The target is a CMP/dCMP-type deaminase domain-containing protein from Archaea.

Target sequence: MMAARRPSMDEYFLELARVVGLRSTCLRRKFGAVIVKDGVVLSSGYNGAARKVKDCLEVGLCLKDAVGAPHGEGYDVCPAVHAEANAIVNAARSGVSILGGTMYLYGQDAQGRVVEGKPCTFCRRLLINSGIEKIVFKREDGSLGYYDVKEWVRDESLDHQRKIQQYTGKG

Starting nanobody, numbered sequentially along its chain: QVQLVESGGGLVQAGGSLRLSCAASGFTGEIDVMAWYRQAPGKEREWVAAISSYNDDTKYADSVKGRFTISRDNAKNTVYLQMNSLKPEDTAVYYCYVLSFISYWGQGTQVTVSA

Backbone model:
């Protein structure tokens, strides 16, 4: 027996992010992102090669797999742009402000199973500067997770200070 | 130039049916989602139904599930909402919606369901 219930707005926007991500050309993982404010989607993006650059589907090979890069590494050998960055850039291309928005981020593997996408260091910095305030994502167990971007500002500062100490011998 | 042209709204008695249409034109990029939203006077806009342009997967708000059917004509970039077993609480302005990198909205078409 199944009980019918209304999807929350977060569940709805995550579903939109999933659908956007289905167009991803990455052979490893598909990510989709939508940016929302006041109940309205402002922009969207998925991970893939920069516009008009030949993608992994067209080549038939993932270079990161070929060189043995672990997930979340080898960004400099792969032409793909992350879903978060593309959503921000698509807003910029269209003249749409995303200040104060919430990003919904959905990741899935080649078998369609949820992959919990934590934005990489570079995307975190873009999100801070973009004025996005919150990230909502789907966990592998199907529950919703949240990041508060203000926490990343603090974390970035602490990480910077720690690296200075490590390089100056105070670690 | 992007245009969303809605049609099919009107006055109908409870238990009746209406079919809304929305023709989308002027899109130079991919369309990812087509959907319908509605807004009753004094209430917030709520989504009603959505269809993925990628694989035609559909989703419905619980309040309309089993009564409304969303569909599309891929060749014409047209999305439809078949509304059956209409109730007075379905009275609202219905908005066509398209997601193509950003959101696009139609002007809305009035649906009025009389008791």

All structures and binding outcomes here are computed predictions, and none has been measured.

The first trial makes the binder mutation D57S. Against the target, this variant is predicted to perform worse than the starting design. D57, in CDR2, forms a salt bridge with target R18, and with serine there the binder cannot be placed reliably. Losing the charge pair plausibly hurts in this sequence context, and the starting design stays.

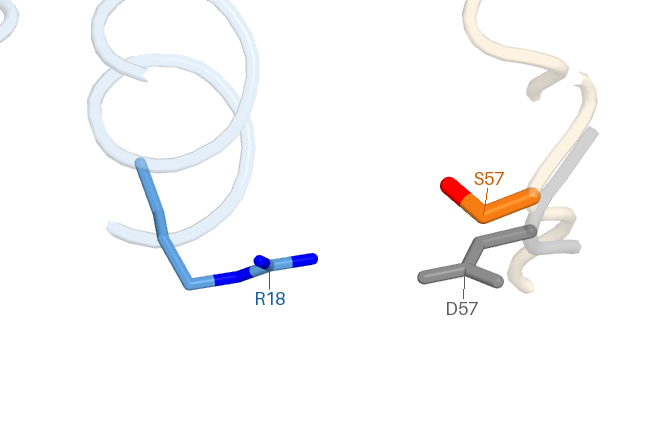
D57S beside target R18, with the old side chain in gray, the new one in orange and the target in blue. Dashes in these pictures mark polar contacts in a single prediction; the text counts only contacts that most of the models share.

Next comes F101V, in CDR3, and predicted binding is up. Like phenylalanine, valine hydrogen bonds through its backbone to target S44 and rests against target N90. Its branched side chain may suit pairing with a target strand, but the contacts do not explain the gain: elsewhere, binder E30, L99 and I102 lose contact with target Y46, S44 and S43, respectively. F101V is carried forward.

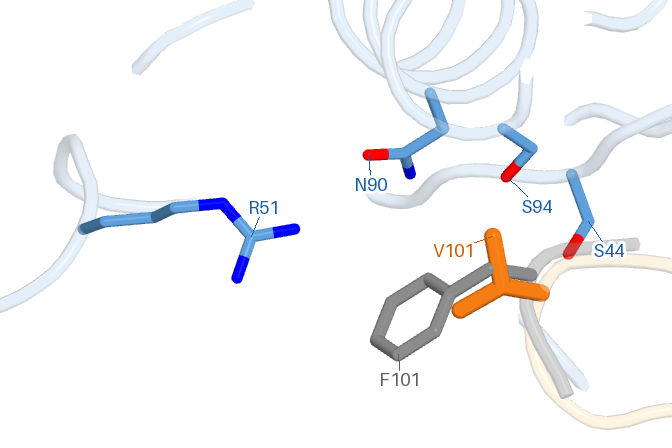
F101V among target S44, R51, N90 and S94.

With the best design so far as the baseline, V101G+I102V sharply lowers predicted affinity. Binder V101 lies against target N90 and binder I102 against target S94, while the variant has no dependable pose. Shrinking both side chains probably removes packing and loosens CDR3, though their effects cannot be separated.

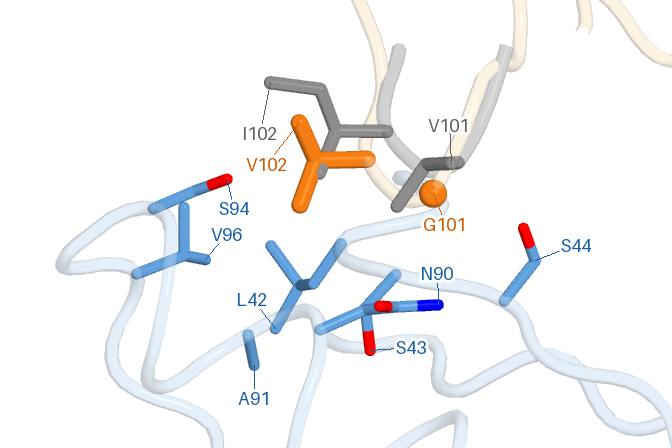
V101G+I102V with nearby target residues, including S44, N90 and S94.

Where S103D is made, the binder's modelled affinity falls steeply. S103, in CDR3, hydrogen bonds to the backbone of target V41. Aspartate cannot donate a hydrogen bond as a hydroxyl can, and its charge is costly to bury. Either could matter, but the variant's placement is too uncertain to tell.

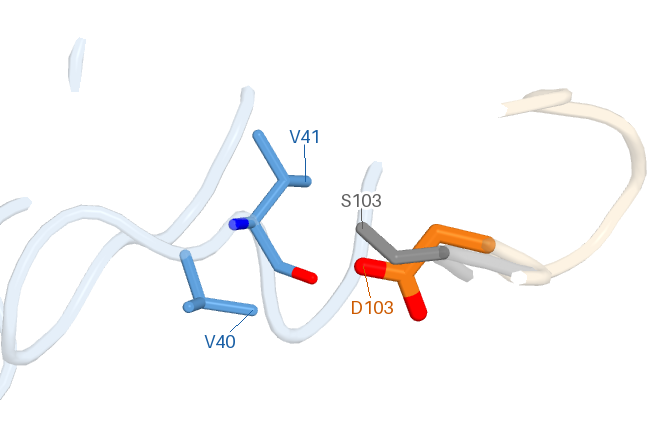
S103D laid onto the earlier design's pose, beside target V40 and V41.

The A35Y+D57N variant is predicted to perform far worse than the best design so far. Binder A35 only grazes target Y12, and a tyrosine may not fit in its place, while asparagine removes the charge that pairs binder D57 with target R18. No trustworthy complex emerges to show which matters more.

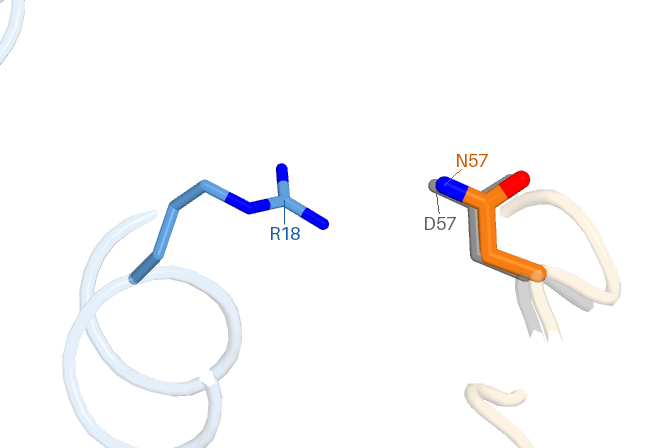
D57N laid onto the earlier design's pose, next to target R18.

For D57I+S103G, the call is that predicted binding is far down. The mutations remove both the carboxylate that pairs with target R18 and the hydroxyl that reaches the backbone of target V41. The binding geometry becomes uncertain, perhaps because CDR2 and CDR3 lose polar contacts together. The best design so far still carries only F101V.

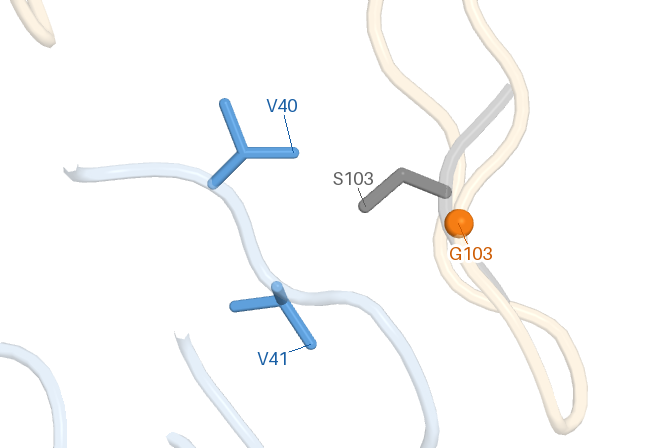
S103G next to target V40 and V41.

Relative to that design, D57S+K59L raises predicted affinity. Binder S57 gives up the salt bridge and only brushes target E15 and R18. Binder L59 keeps the lysine's packing against target E15 and also reaches target Y12. Since D57S alone hurts the starting design, the added nonpolar contact may be compensating, although K59L is not tested by itself. Both are kept: a mutation that loses in one setting can belong to a winning pair in another.

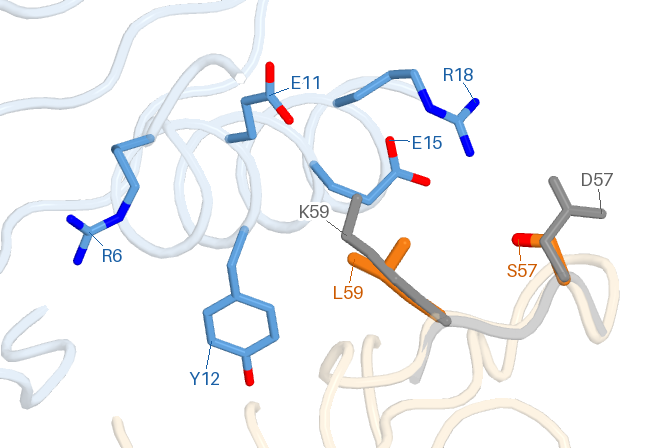
D57S+K59L with target R6, E11, Y12, E15 and R18.

With S52F+S57A in CDR2, computed affinity drops a long way. F52 extends the serine's contact with target V19 to E15 and L16, while A57 has no lasting target contact. Binder D32 also shifts its packing from target V20 to R23. The ring may crowd the helix, or the lost hydroxyls may matter. Touching more of the target does not guarantee a better fit.

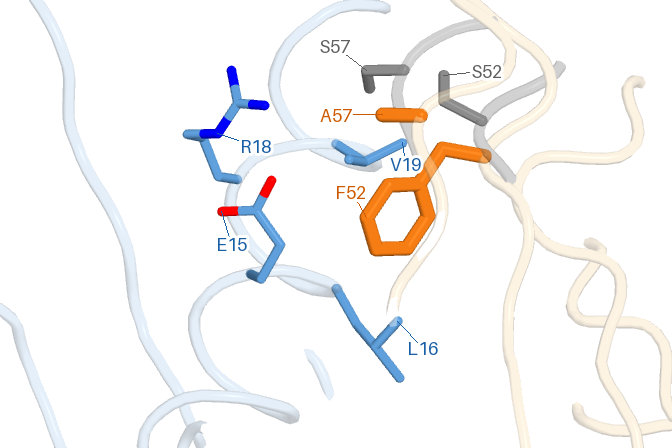
S52F+S57A facing target E15, L16, R18 and V19.

Against the target, D32N+V101T is expected to perform far worse than the best design so far. In CDR1, D32 packs against target V20 and forms a salt bridge with target R23, whereas N32 only hydrogen bonds to that arginine. Binder T101 retains the valine's contacts, and its neighbors S100 and I102 gain contacts with target S44 and V96. The lost charge is a plausible cause, but threonine's polarity could contribute.

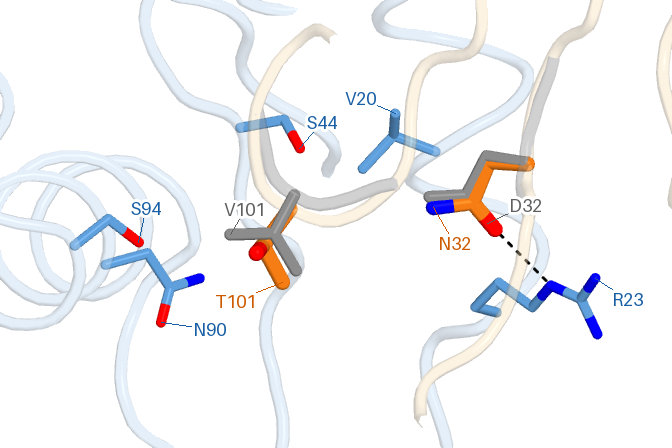
D32N+V101T with target V20, R23, S44, N90 and S94.

The next trial makes D32V alone, and predicted binding is down sharply. Valine could in principle lie against target V20, but it cannot pair with target R23, and the binder finds no convincing position. Together with the previous trial, this suggests that binder position 32 needs its negative charge.

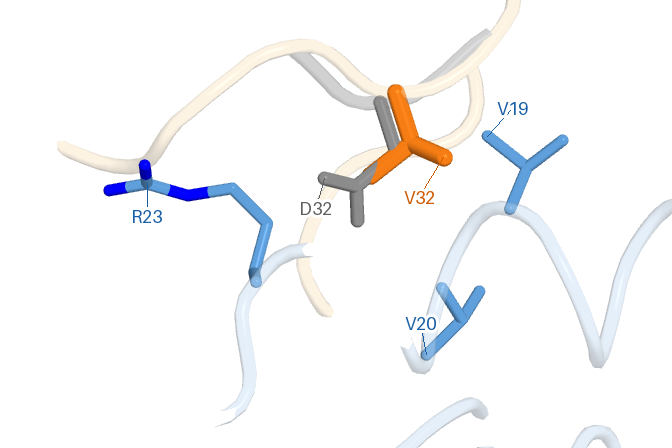
D32V near target V19, V20 and R23.

Compared with the best design so far, E30D+V33F in CDR1 greatly lowers modelled affinity. D30 preserves the packing and salt bridge with target R23. F33 adds target E15 to the valine's contacts with L16 and V19, and binder L99 and I102 newly reach target L16 and V96. These contacts do not account for the loss, though a bulkier ring or a shorter acid could strain the fit.

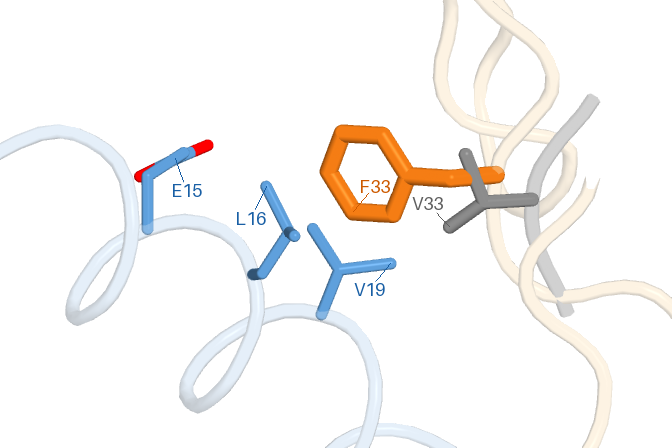
V33F against target E15, L16 and V19.

Where S53M+Y54I is made in CDR2, predicted affinity climbs. Position 53 makes no persistent target contact before or after. I54 keeps the tyrosine's contacts with target L22 and R23 and adds V19, while binder S57 gains a hydrogen bond to target R18. Isoleucine may sit more snugly on this nonpolar stretch of helix, and methionine may influence the loop's shape. Both mutations join the best design so far.

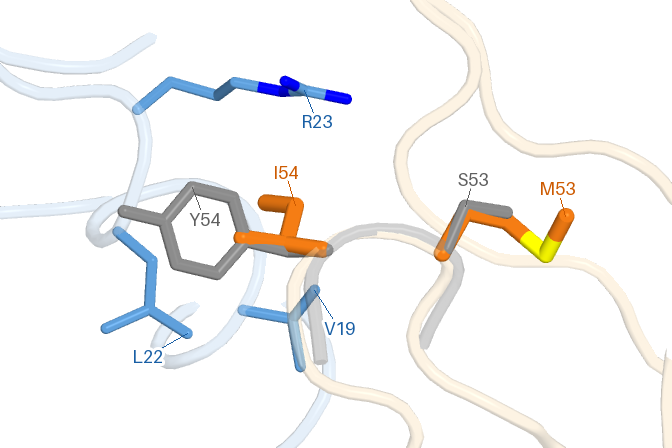
S53M+Y54I with target V19, L22 and R23.

The L59K+V101G variant performs far worse in the prediction than this new design. Lysine replaces the leucine that covers target Y12 and E15, and glycine removes the side chain that meets target N90. The resulting complex is unreliable. Both changes echo earlier losses, since the first trial also pairs binder K59 with S57 and the third also contains G101.

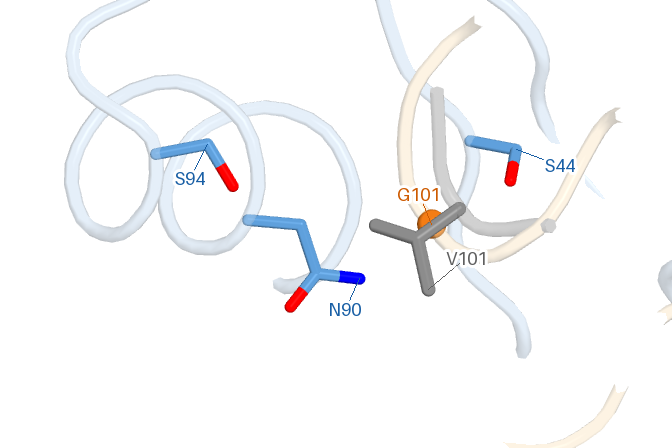
V101G beside target S44, N90 and S94.

The call for D56G+V101G is that computed binding is far down. Binder position 56 has no stable target contact in either form. G101 keeps the backbone hydrogen bonds to target S44 but loses the packing against N90. Binder S57 also lets go of target R18, and binder L99 moves from target V41 to S44. Backbone pairing alone seems insufficient, although extra flexibility in either loop could be responsible.

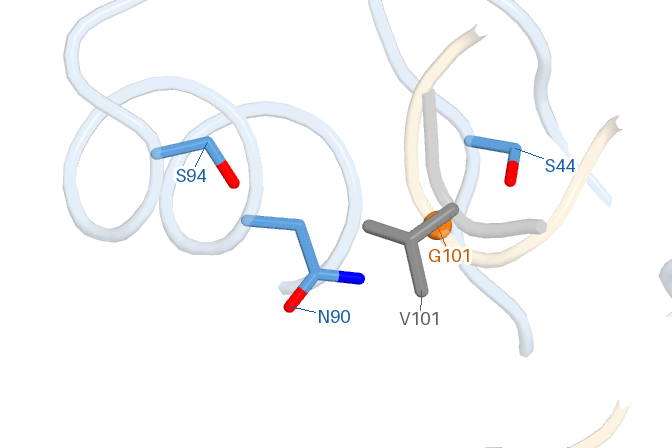
V101G with target S44, N90 and S94 around it.

Taking the best design so far as the baseline, N55D+L99E lowers predicted affinity by a wide margin. Binder N55 only skims target R18 and L22, whereas D55 forms a salt bridge with the first and packs against the second. In CDR3, E99 trades the leucine's packing against target V41 for a hydrogen bond to target S44. Putting a charge beside a nonpolar surface may cost more than the new polar contacts return.

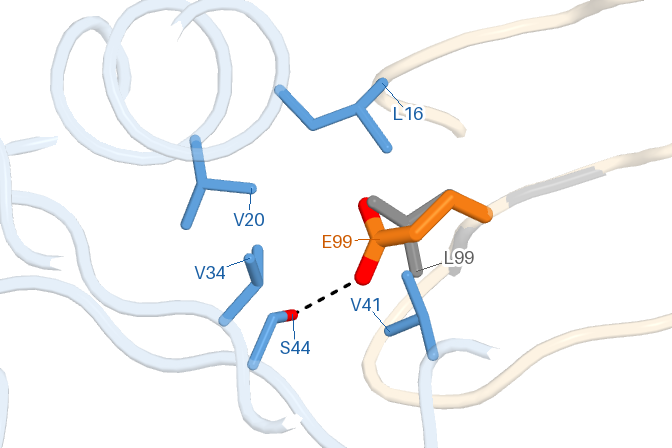
L99E among target L16, V20, V34, V41 and S44.

With L59H alone, the binder's expected affinity plunges. Leucine lies against target Y12 and E15, and the histidine variant has no well-defined binding mode. A flat, polar ring is probably a poor substitute for aliphatic packing here.

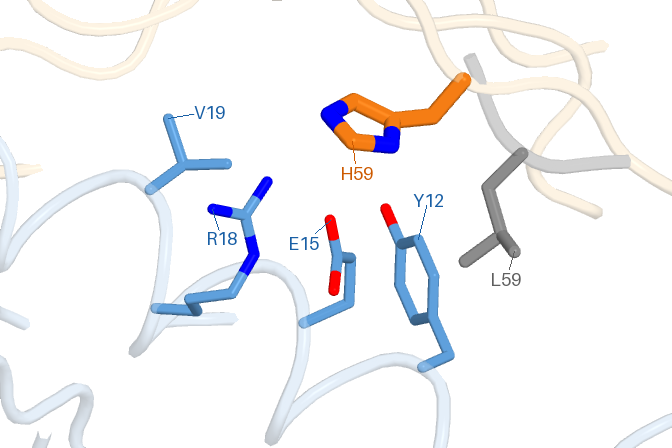
L59H near target Y12, E15, R18 and V19.

Against the target, I102F+S103H is predicted to perform far worse than the best design so far. Binder I102 contacts target S94, and binder S103 hydrogen bonds to the backbone of target V41. Adjacent rings may be too bulky for this part of CDR3, but the variant cannot be positioned well enough to confirm it.

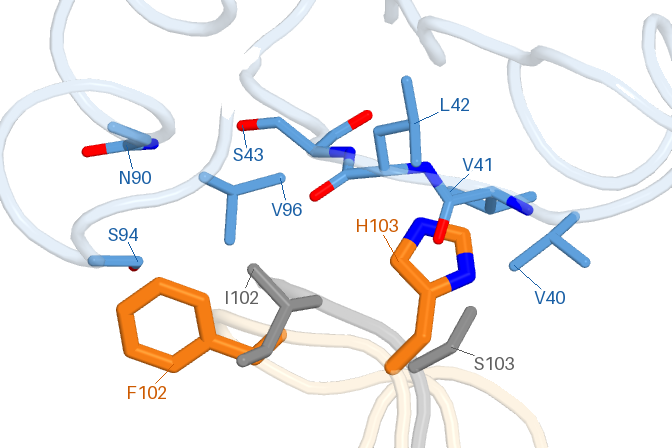
I102F+S103H laid onto the earlier design's pose, with target residues including V41, L42 and S94.

The best design overall carries S53M+Y54I+D57S+K59L+F101V. It is predicted to bind far better than the starting nanobody, and its interface is modelled with confidence.

Final sequence: QVQLVESGGGLVQAGGSLRLSCAASGFTGEIDVMAWYRQAPGKEREWVAAISMINDSTLYADSVKGRFTISRDNAKNTVYLQMNSLKPEDTAVYYCYVLSVISYWGQGTQVTVSA

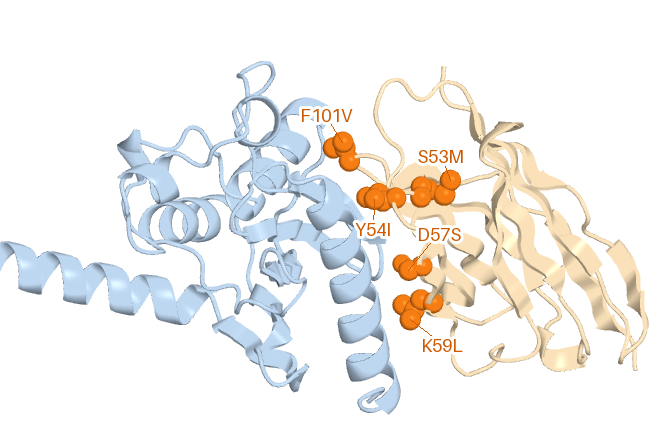
The final complex, with the target in pale blue, the binder in pale orange and the side chains that differ from the start as orange spheres.

Along the target helix from Y12 to R23, the predictions favor medium-sized aliphatic side chains: binder V33 against target L16 and V19, binder I54 against target V19, L22 and R23, and binder L59 against target Y12 and E15. The binder's framework aromatics Y37 and W47 also cover target Y12. Target R23 is met by the binder's acidic E30 and D32, with the clearest evidence for D32. At target R18, a hydrogen bond from binder S57 appears sufficient when L59 is present.

In CDR3, the predictions favor a nonpolar L99 against target V41, a compact V101 that pairs its backbone with target S44 while touching N90, I102 against target S94, and a small hydroxyl at 103 for the backbone of target V41. They disfavor removing the charge at binder position 32, placing histidine at 59 or adding an acid at 103. On the less direct evidence of paired mutations, they also advise against glycine at 101, an acid at 99, and large rings at 33, 35, 52, 102 or 103.